The target is UDP-glucose 6-dehydrogenase.

Target sequence: MKISIIGSGFVGTAIGKGLKALGNEVIFYDVVDKNLPNFTFTKDINHAIESSNISFICVPTPTTPEGIDLSYIKEAAKNIGEVLSKKEDYHLVVVKSTVVSGTTEDVVIPILEKNSGKKAGSEIGVCMNPEFLTKISGSWSEAEEGTKKDFFTEDRIVIGEYDKKSGDILEELYKPLNKPIFRVDLRTAEMIKYASNCMLAAKISYWNEIFLICKELGIDSQEVANIVGLDPRIGKYGTVHGKAFGGKCLPKDLKAFISFAEKYRNVRLLKAVDDINEEMKKRYGVRE

Starting minibinder sequence: SEEERLKRELDELIAQVEEAIKPLSEEDQRFYRNFLNVARNVKPRYLRFFVRAARQVLREVRAQ

The predicted pose of the binder on its target:
Amino acid sequence: MKISIIGSGFVGTAIGKGLKALGNEVIFYDVVDKNLPNFTFTKDINHAIESSNISFICVPTPTTPEGIDLSYIKEAAKNIGEVLSKKEDYHLVVVKSTVVSGTTEDVVIPILEKNSGKKAGSEIGVCMNPEFLTKISGSWSEAEEGTKKDFFTEDRIVIGEYDKKSGDILEELYKPLNKPIFRVDLRTAEMIKYASNCMLAAKISYWNEIFLICKELGIDSQEVANIVGLDPRIGKYGTVHGKAFGGKCLPKDLKAFISFAEKYRNVRLLKAVDDINEEMKKRYGVRE
Amino acid sequence: SEEERLKRELDELIAQVEEAIKPLSEEDQRFYRNFLNVARNVKPRYLRFFVRAARQVLREVRAQ
């Protein structure tokens, strides 16, 4: 298949390299030069969209005090839509960037339709396909090998589909990996990503709170956590503690989801997770 | 059988890729080894697909 990667940061690079290794034609796009010497790269979004039939949106979604910043998503959707207005062929647009529930259907699709003059579901395919990749560094389990996930080692694939045809195309792209594939609606796919990241954050903050209590009592909290984590119902993720979680994903995704979810309820647990992490950051610093 | 022939061809390509990646960075070697692990465990209907994919990977790695 002919694939364009819109946004060539960590996620876009990982996805594009994996898809190319599976025998697809891949063109990388970014607004800035990237060091991708063995791959096709362009700063011309028109060229990227015109030379492909499937586009993955992998642009940043930073968190601001007002919540998730969708400006890069909106700009990408607008630019893709404008190019699609001049294309005759069916084109699949896949949102890969982490976005709150409703973003693909309520923000991305209307922008694509407005700027292309085409209809999603018939002339444009739309999927939301979250990623569960991990950084090489920053383990939250003692001696945890195999927690580092790349394109080939993800445990499962989630396809949020706007319609059956869009999901069918994206599934064919992933079928050779022989991983469990789950076809869900767009809003469910967006929620699965946040639920996963918020649960990881909660496990880290839980053990940091136990650490704070154990420190007052003179108890070795790491010994406690190592023994408790042997229970498979609990597991070992987050049992390495004593610092705040950092990195590019967990803090921003937790804060973005809290901001989004407070429209629907008082988000007590996740706010406590974030409060504990901010305390740990001030007192003990950040683990990458 | 055709399936047996494709499996032999794929196994040869896997071995050649494993040799060809040795000069690459540790990160790149891990990426290609993960690809090769997927190729080793492919369902019979994807053998032809992974023969083509492994050939392309081998050419790309050798050109680096």

All structures and outcomes here are computed predictions, plausible but not checked by any measurement.

The first variant changes the binder from V to I at position 38 and F to V at position 49. V38, in helix 2, rests against target F152 and L177, and F49, in helix 3, against target L22 and P176. The calculation disfavors the pair relative to the starting design. I38 keeps the same partners, but V49 only grazes L22, and binder Q64 loses its contact with target N38. Removing the aromatic ring probably costs nonpolar packing, although neither substitution is tested alone.

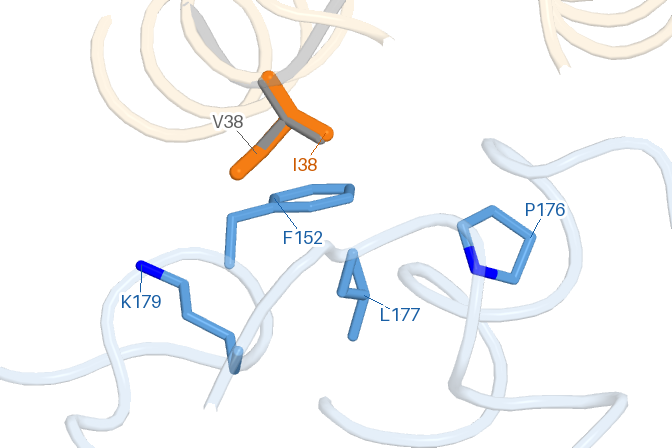
V to I at position 38, with the old side chain in gray, the new one in orange, and target F152, P176, L177 and K179 in blue. Dashes in these pictures mark polar contacts in a single prediction; the text follows the consensus of the predictions, so the two can differ.

Next is Q to F at position 56, in helix 3, where the glutamine only brushes target K20, G23 and N24. This variant is strongly disfavored. F56 does lie against K20, so the contacts offer no clear explanation; a large nonpolar ring may be poorly suited to this polar edge of the site.

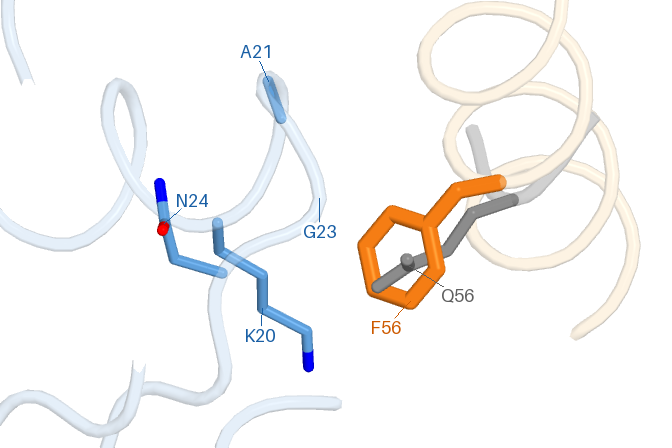
Q to F at position 56, beside target K20, A21, G23 and N24.

V to Y at position 38 replaces the helix 2 valine that touches target F152 and L177. The calculation strongly disfavors it and finds no reliable placement for the binder. Tyrosine is probably too large for a space in which valine and isoleucine both keep their contacts.

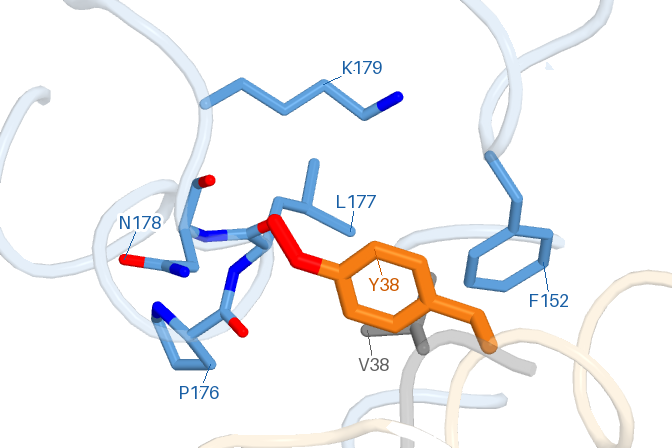
V to Y at position 38, near target F152, P176 and L177.

Helix 2 takes two substitutions together, E to L at position 27 and F to I at position 35. E27 touches target I136, while F35 sits against target A21 and F152. The combination is heavily disfavored. Its binding geometry is too uncertain to assign contacts. The shorter, branched isoleucine may fail to fill the space of the ring, but the change at position 27 could also contribute.

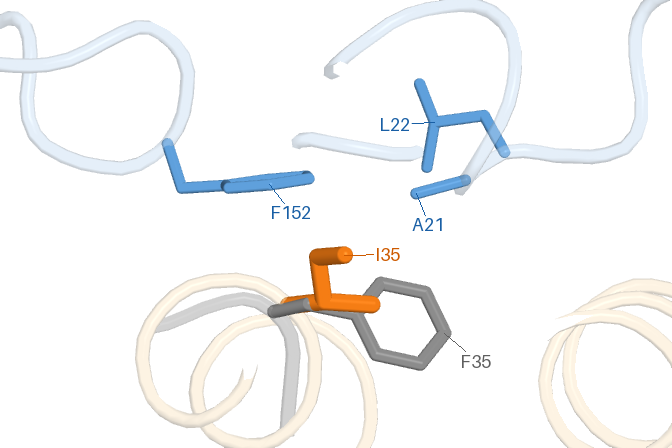
F to I at position 35, with the variant overlaid on the earlier design's pose, near target A21, L22 and F152.

With N to T at position 34, the residue replaced is a helix 2 asparagine that hydrogen bonds to target D150 and lies against D150, F152 and T153. The result is strongly disfavored, and the model cannot settle on a bound arrangement. Threonine is also polar, but its hydroxyl may not reach D150, and its branching close to the backbone is generally awkward in a helix.

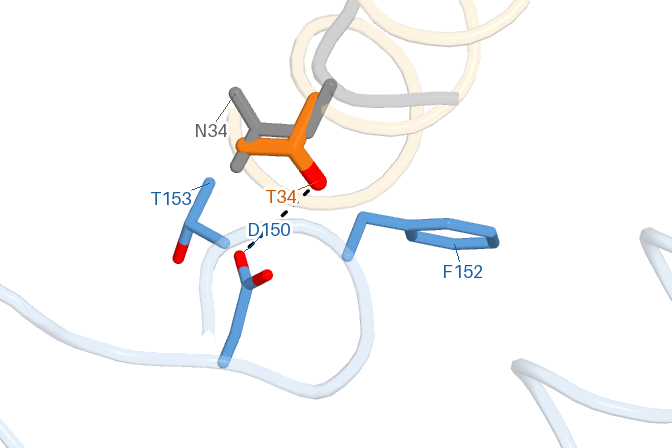
N to T at position 34, beside target D150, F152 and T153.

The next variant carries only F to L at position 35, exchanging the ring that meets target A21 and F152. It is disfavored by a wide margin. L35 still reaches both residues, so the loss is not explained by a missing partner. A broad, flat ring probably covers this patch better than an aliphatic side chain, which would also fit the earlier isoleucine variant.

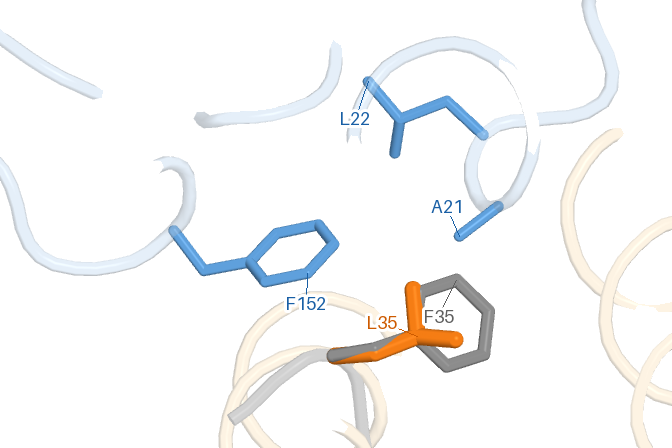
F to L at position 35, with target A21, L22 and F152.

F to E at position 31 alters a helix 2 residue that lies across target K17, G18, A21 and F152. The calculation strongly disfavors this substitution, and no dependable complex emerges. Although glutamate could in principle pair with K17, it removes the ring and brings a charge to a largely nonpolar surface, where shedding water is likely to be costly.

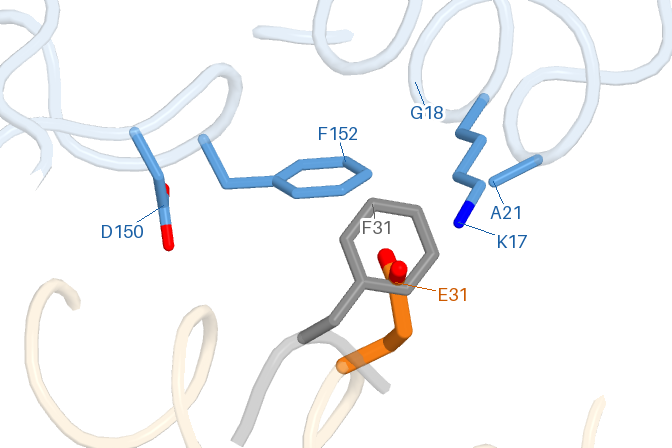
F to E at position 31, near target K17, G18, A21 and F152.

Another variant combines A to I at position 53 with Q to T at position 64. A53, in helix 3, touches target L22, and Q64, at the binder's end, touches target N38. Together they are strongly disfavored. The binder's position is left unresolved. Isoleucine may be too bulky where the helix approaches L22, though its effect cannot be separated from that of T64.

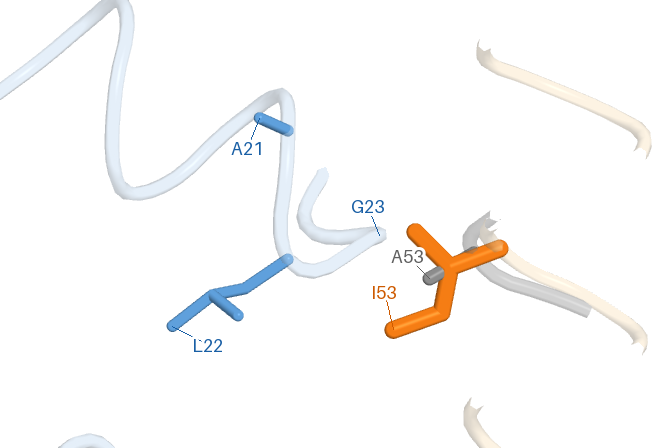
A to I at position 53, facing target A21, L22 and G23.

F to W at position 31 comes with A to S at position 53. The original phenylalanine covers target K17, G18, A21 and F152, and the alanine meets target L22. The calculation disfavors this variant. W31 touches target K17, D150 and F152 but leaves G18 and A21, while S53 hydrogen bonds to the backbone of A21. Binder F49 also loses target L22 and P176, and binder V57 loses A21. The new hydrogen bond apparently does not make up for the disturbed packing, which either substitution could cause.

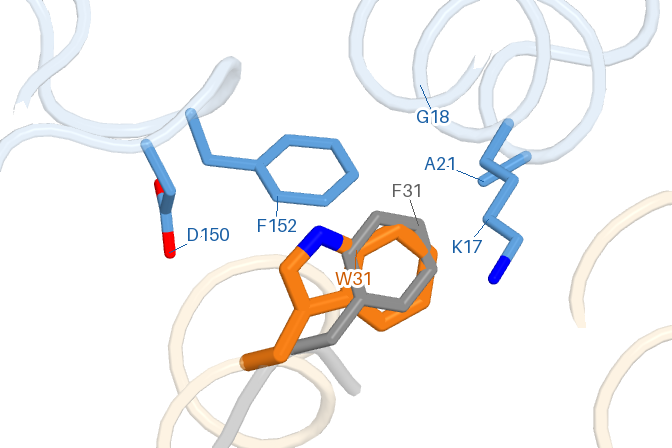
F to W at position 31, among target K17, G18, A21, D150 and F152.

In helix 3, Q to K at position 56 is paired with E to R at position 60. Q56 makes glancing contact with target K20, G23 and N24, and E60 forms a salt bridge with K20. This pair is heavily disfavored, with no trustworthy docked structure. A likely reason is that it removes the acidic partner of K20 while placing two positive side chains near that lysine.

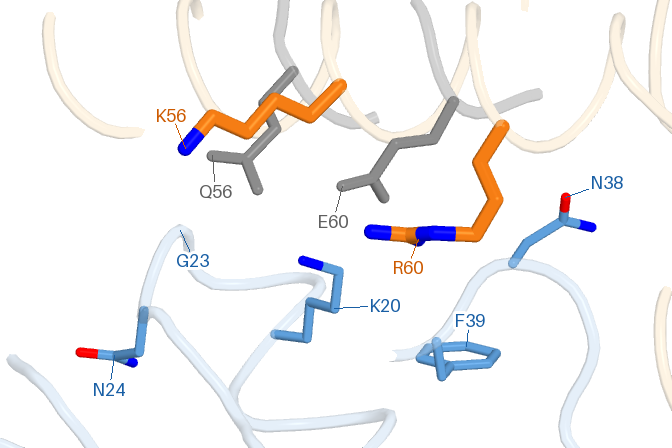
E to R at position 60 and Q to K at position 56, near target K20, G23, N24 and N38.

F to Y at position 31 adds a hydroxyl to the ring that contacts target K17, G18, A21 and F152. The calculation strongly disfavors the addition and cannot place the binder with confidence. The hydroxyl may lack room or a hydrogen bonding partner. Taken with the glutamate and tryptophan variants, this suggests a site closely matched to phenylalanine in size and nonpolar character.

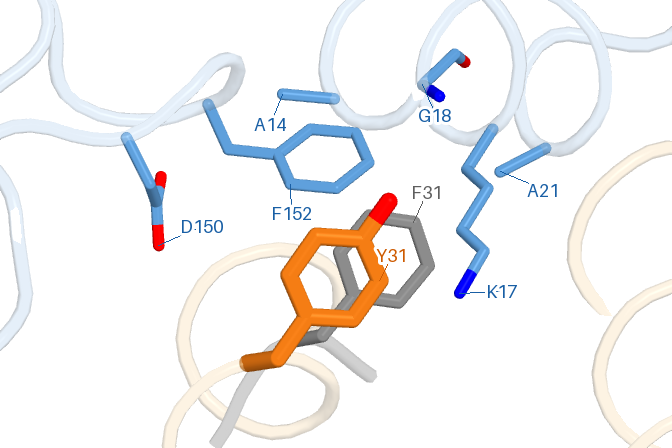
F to Y at position 31, with target A14, K17, G18, A21 and F152.

The following variant has E to R at position 12, in helix 1, and L to Y at position 47, in helix 3. Neither original residue has a consistent contact with the target. The calculation favors the pair over the starting design, making this the best design so far, and both substitutions are carried forward. R12 and Y47 also lack lasting target contacts, so the interface does not explain the gain. Either might act through the binder's own fold or, for arginine, its charge.

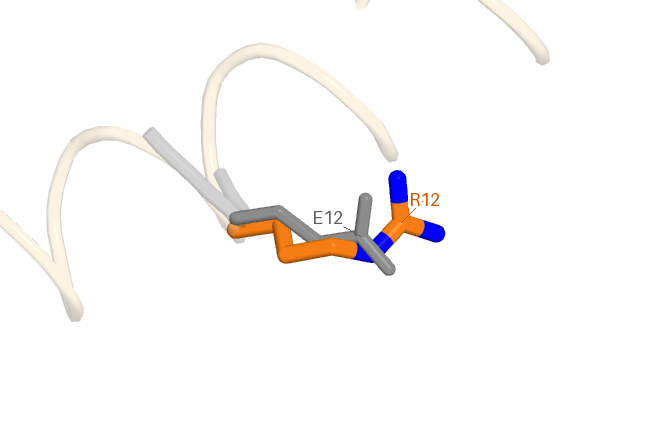
E to R at position 12, with no target residue close enough to be drawn.

On that background comes A to V at position 54, a helix 3 site with no regular partner on the target. This variant is favored and becomes the best design so far. V54 makes no stable target contact either. Elsewhere, binder R30 comes near the like charge of target K148, and binder Y46 loses target K175, neither of which accounts for an improvement. Valine may pack better within the binder itself.

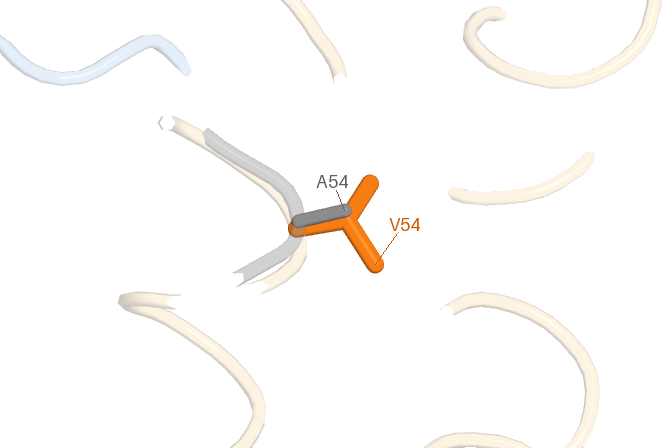
A to V at position 54, with no target residue within drawing range.

With R12, Y47 and V54 in place, V to A at position 42 changes a loop residue that has no persistent target contact. The calculation favors it, and A42 joins the best design so far. The alanine does not engage the target directly, but binder Y46 regains target K175, and binder R30 is no longer close to target K148. A smaller side chain may let the loop and neighboring helices settle more comfortably.

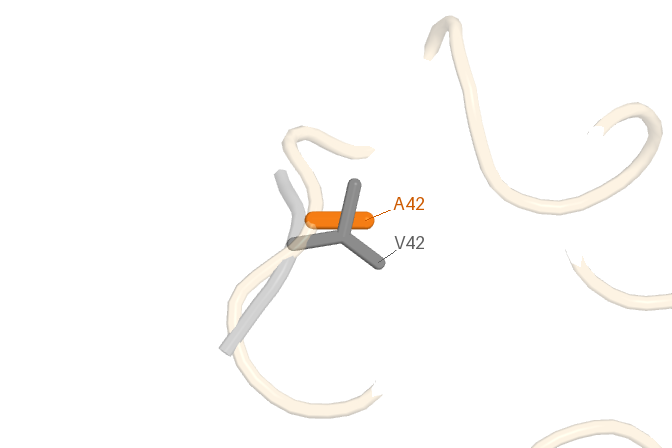
V to A at position 42, with no target residue near enough to show.

N to L at position 34 is then combined with Y to K at position 46. N34 hydrogen bonds to target D150 and touches F152 and T153, while Y46, in helix 3, rests on target K175 and P176. Against the best design so far, the pair is strongly disfavored. L34 keeps the neighbors but not the hydrogen bond, and K46 only skims K175. Binder R30 forms a salt bridge with target D150 while nearing target K148, binder F31 picks up target A21, and binder A53 loses target L22. The missing hydrogen bond and the exchange of a ring for a positive charge beside K175 are both plausible costs.

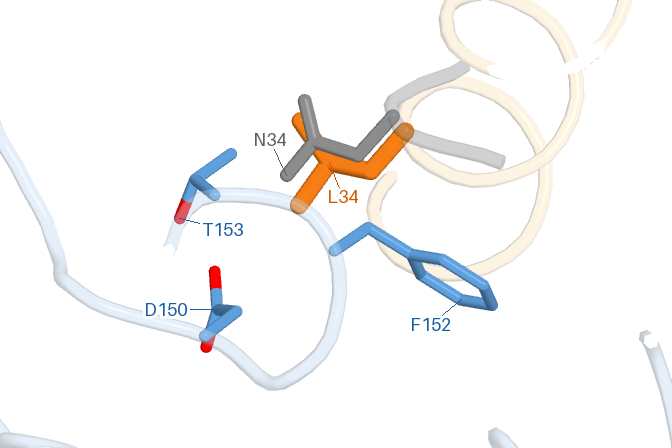
N to L at position 34, next to target D150, F152 and T153.

N to Y at position 34 replaces the same asparagine, the hydrogen bonding partner of target D150, with no accompanying change. The calculation disfavors it by a large margin. Y34 lies against target D150, F152 and T153, and binder F31 gains target A21, but the hydrogen bond is gone. Alongside the threonine and leucine variants, this suggests that packing cannot replace the well-placed amide of asparagine.

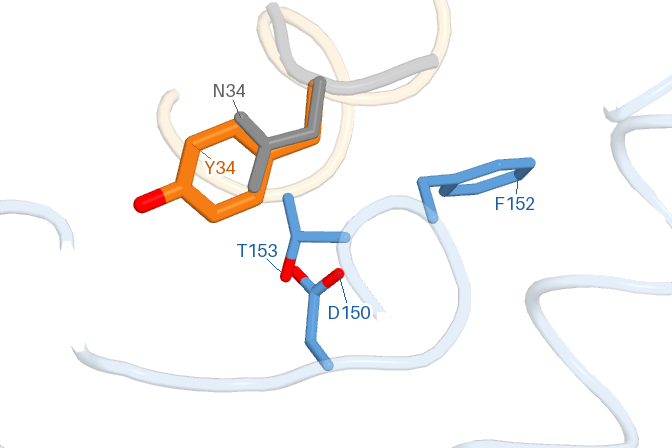
N to Y at position 34, alongside target D150, F152 and T153.

The best design overall carries E to R at position 12, V to A at position 42, L to Y at position 47 and A to V at position 54. It is strongly favored over the starting design, and its interface is predicted with confidence.

Final sequence: SEEERLKRELDRLIAQVEEAIKPLSEEDQRFYRNFLNVARNAKPRYYRFFVRAVRQVLREVRAQ

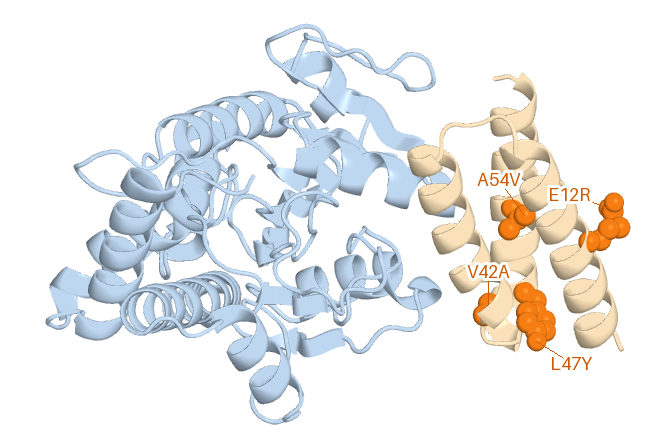
The whole final complex, with the target in pale blue, the binder in pale orange, and side chains that differ from the start as orange spheres.

Against this target, the predictions favor a closely fitted, mostly nonpolar face on binder helices 2 and 3. Helix 2 supplies F31 against target K17, G18 and F152, F35 against A21 and F152, and the compact V38 against F152 and L177. Helix 3 supplies aromatic rings, with Y46 on target K175 and P176 and both F49 and F50 on L22 and P176, while the smaller A53 and V57 meet target L22 and A21, respectively. The preferred polar residues are N34, hydrogen bonded to target D150, and E60, paired with target K20. Binder K43 and Q64 add contacts with target N178 and N38. The preferences at positions 31, 34, 35 and 38 have support from single substitutions, whereas those at 46, 49, 53 and 60 rest on paired changes, and 50 and 57 are untested.

The predictions argue against replacing phenylalanine at 31 or 35, even with similar residues, giving up the amide at 34, adding much bulk at 38 or 53, or putting phenylalanine at 56 or positive charges near target K20. They favor keeping the contact face intact and adjusting residues outside it, where the benefit probably comes from supporting the binder's fold.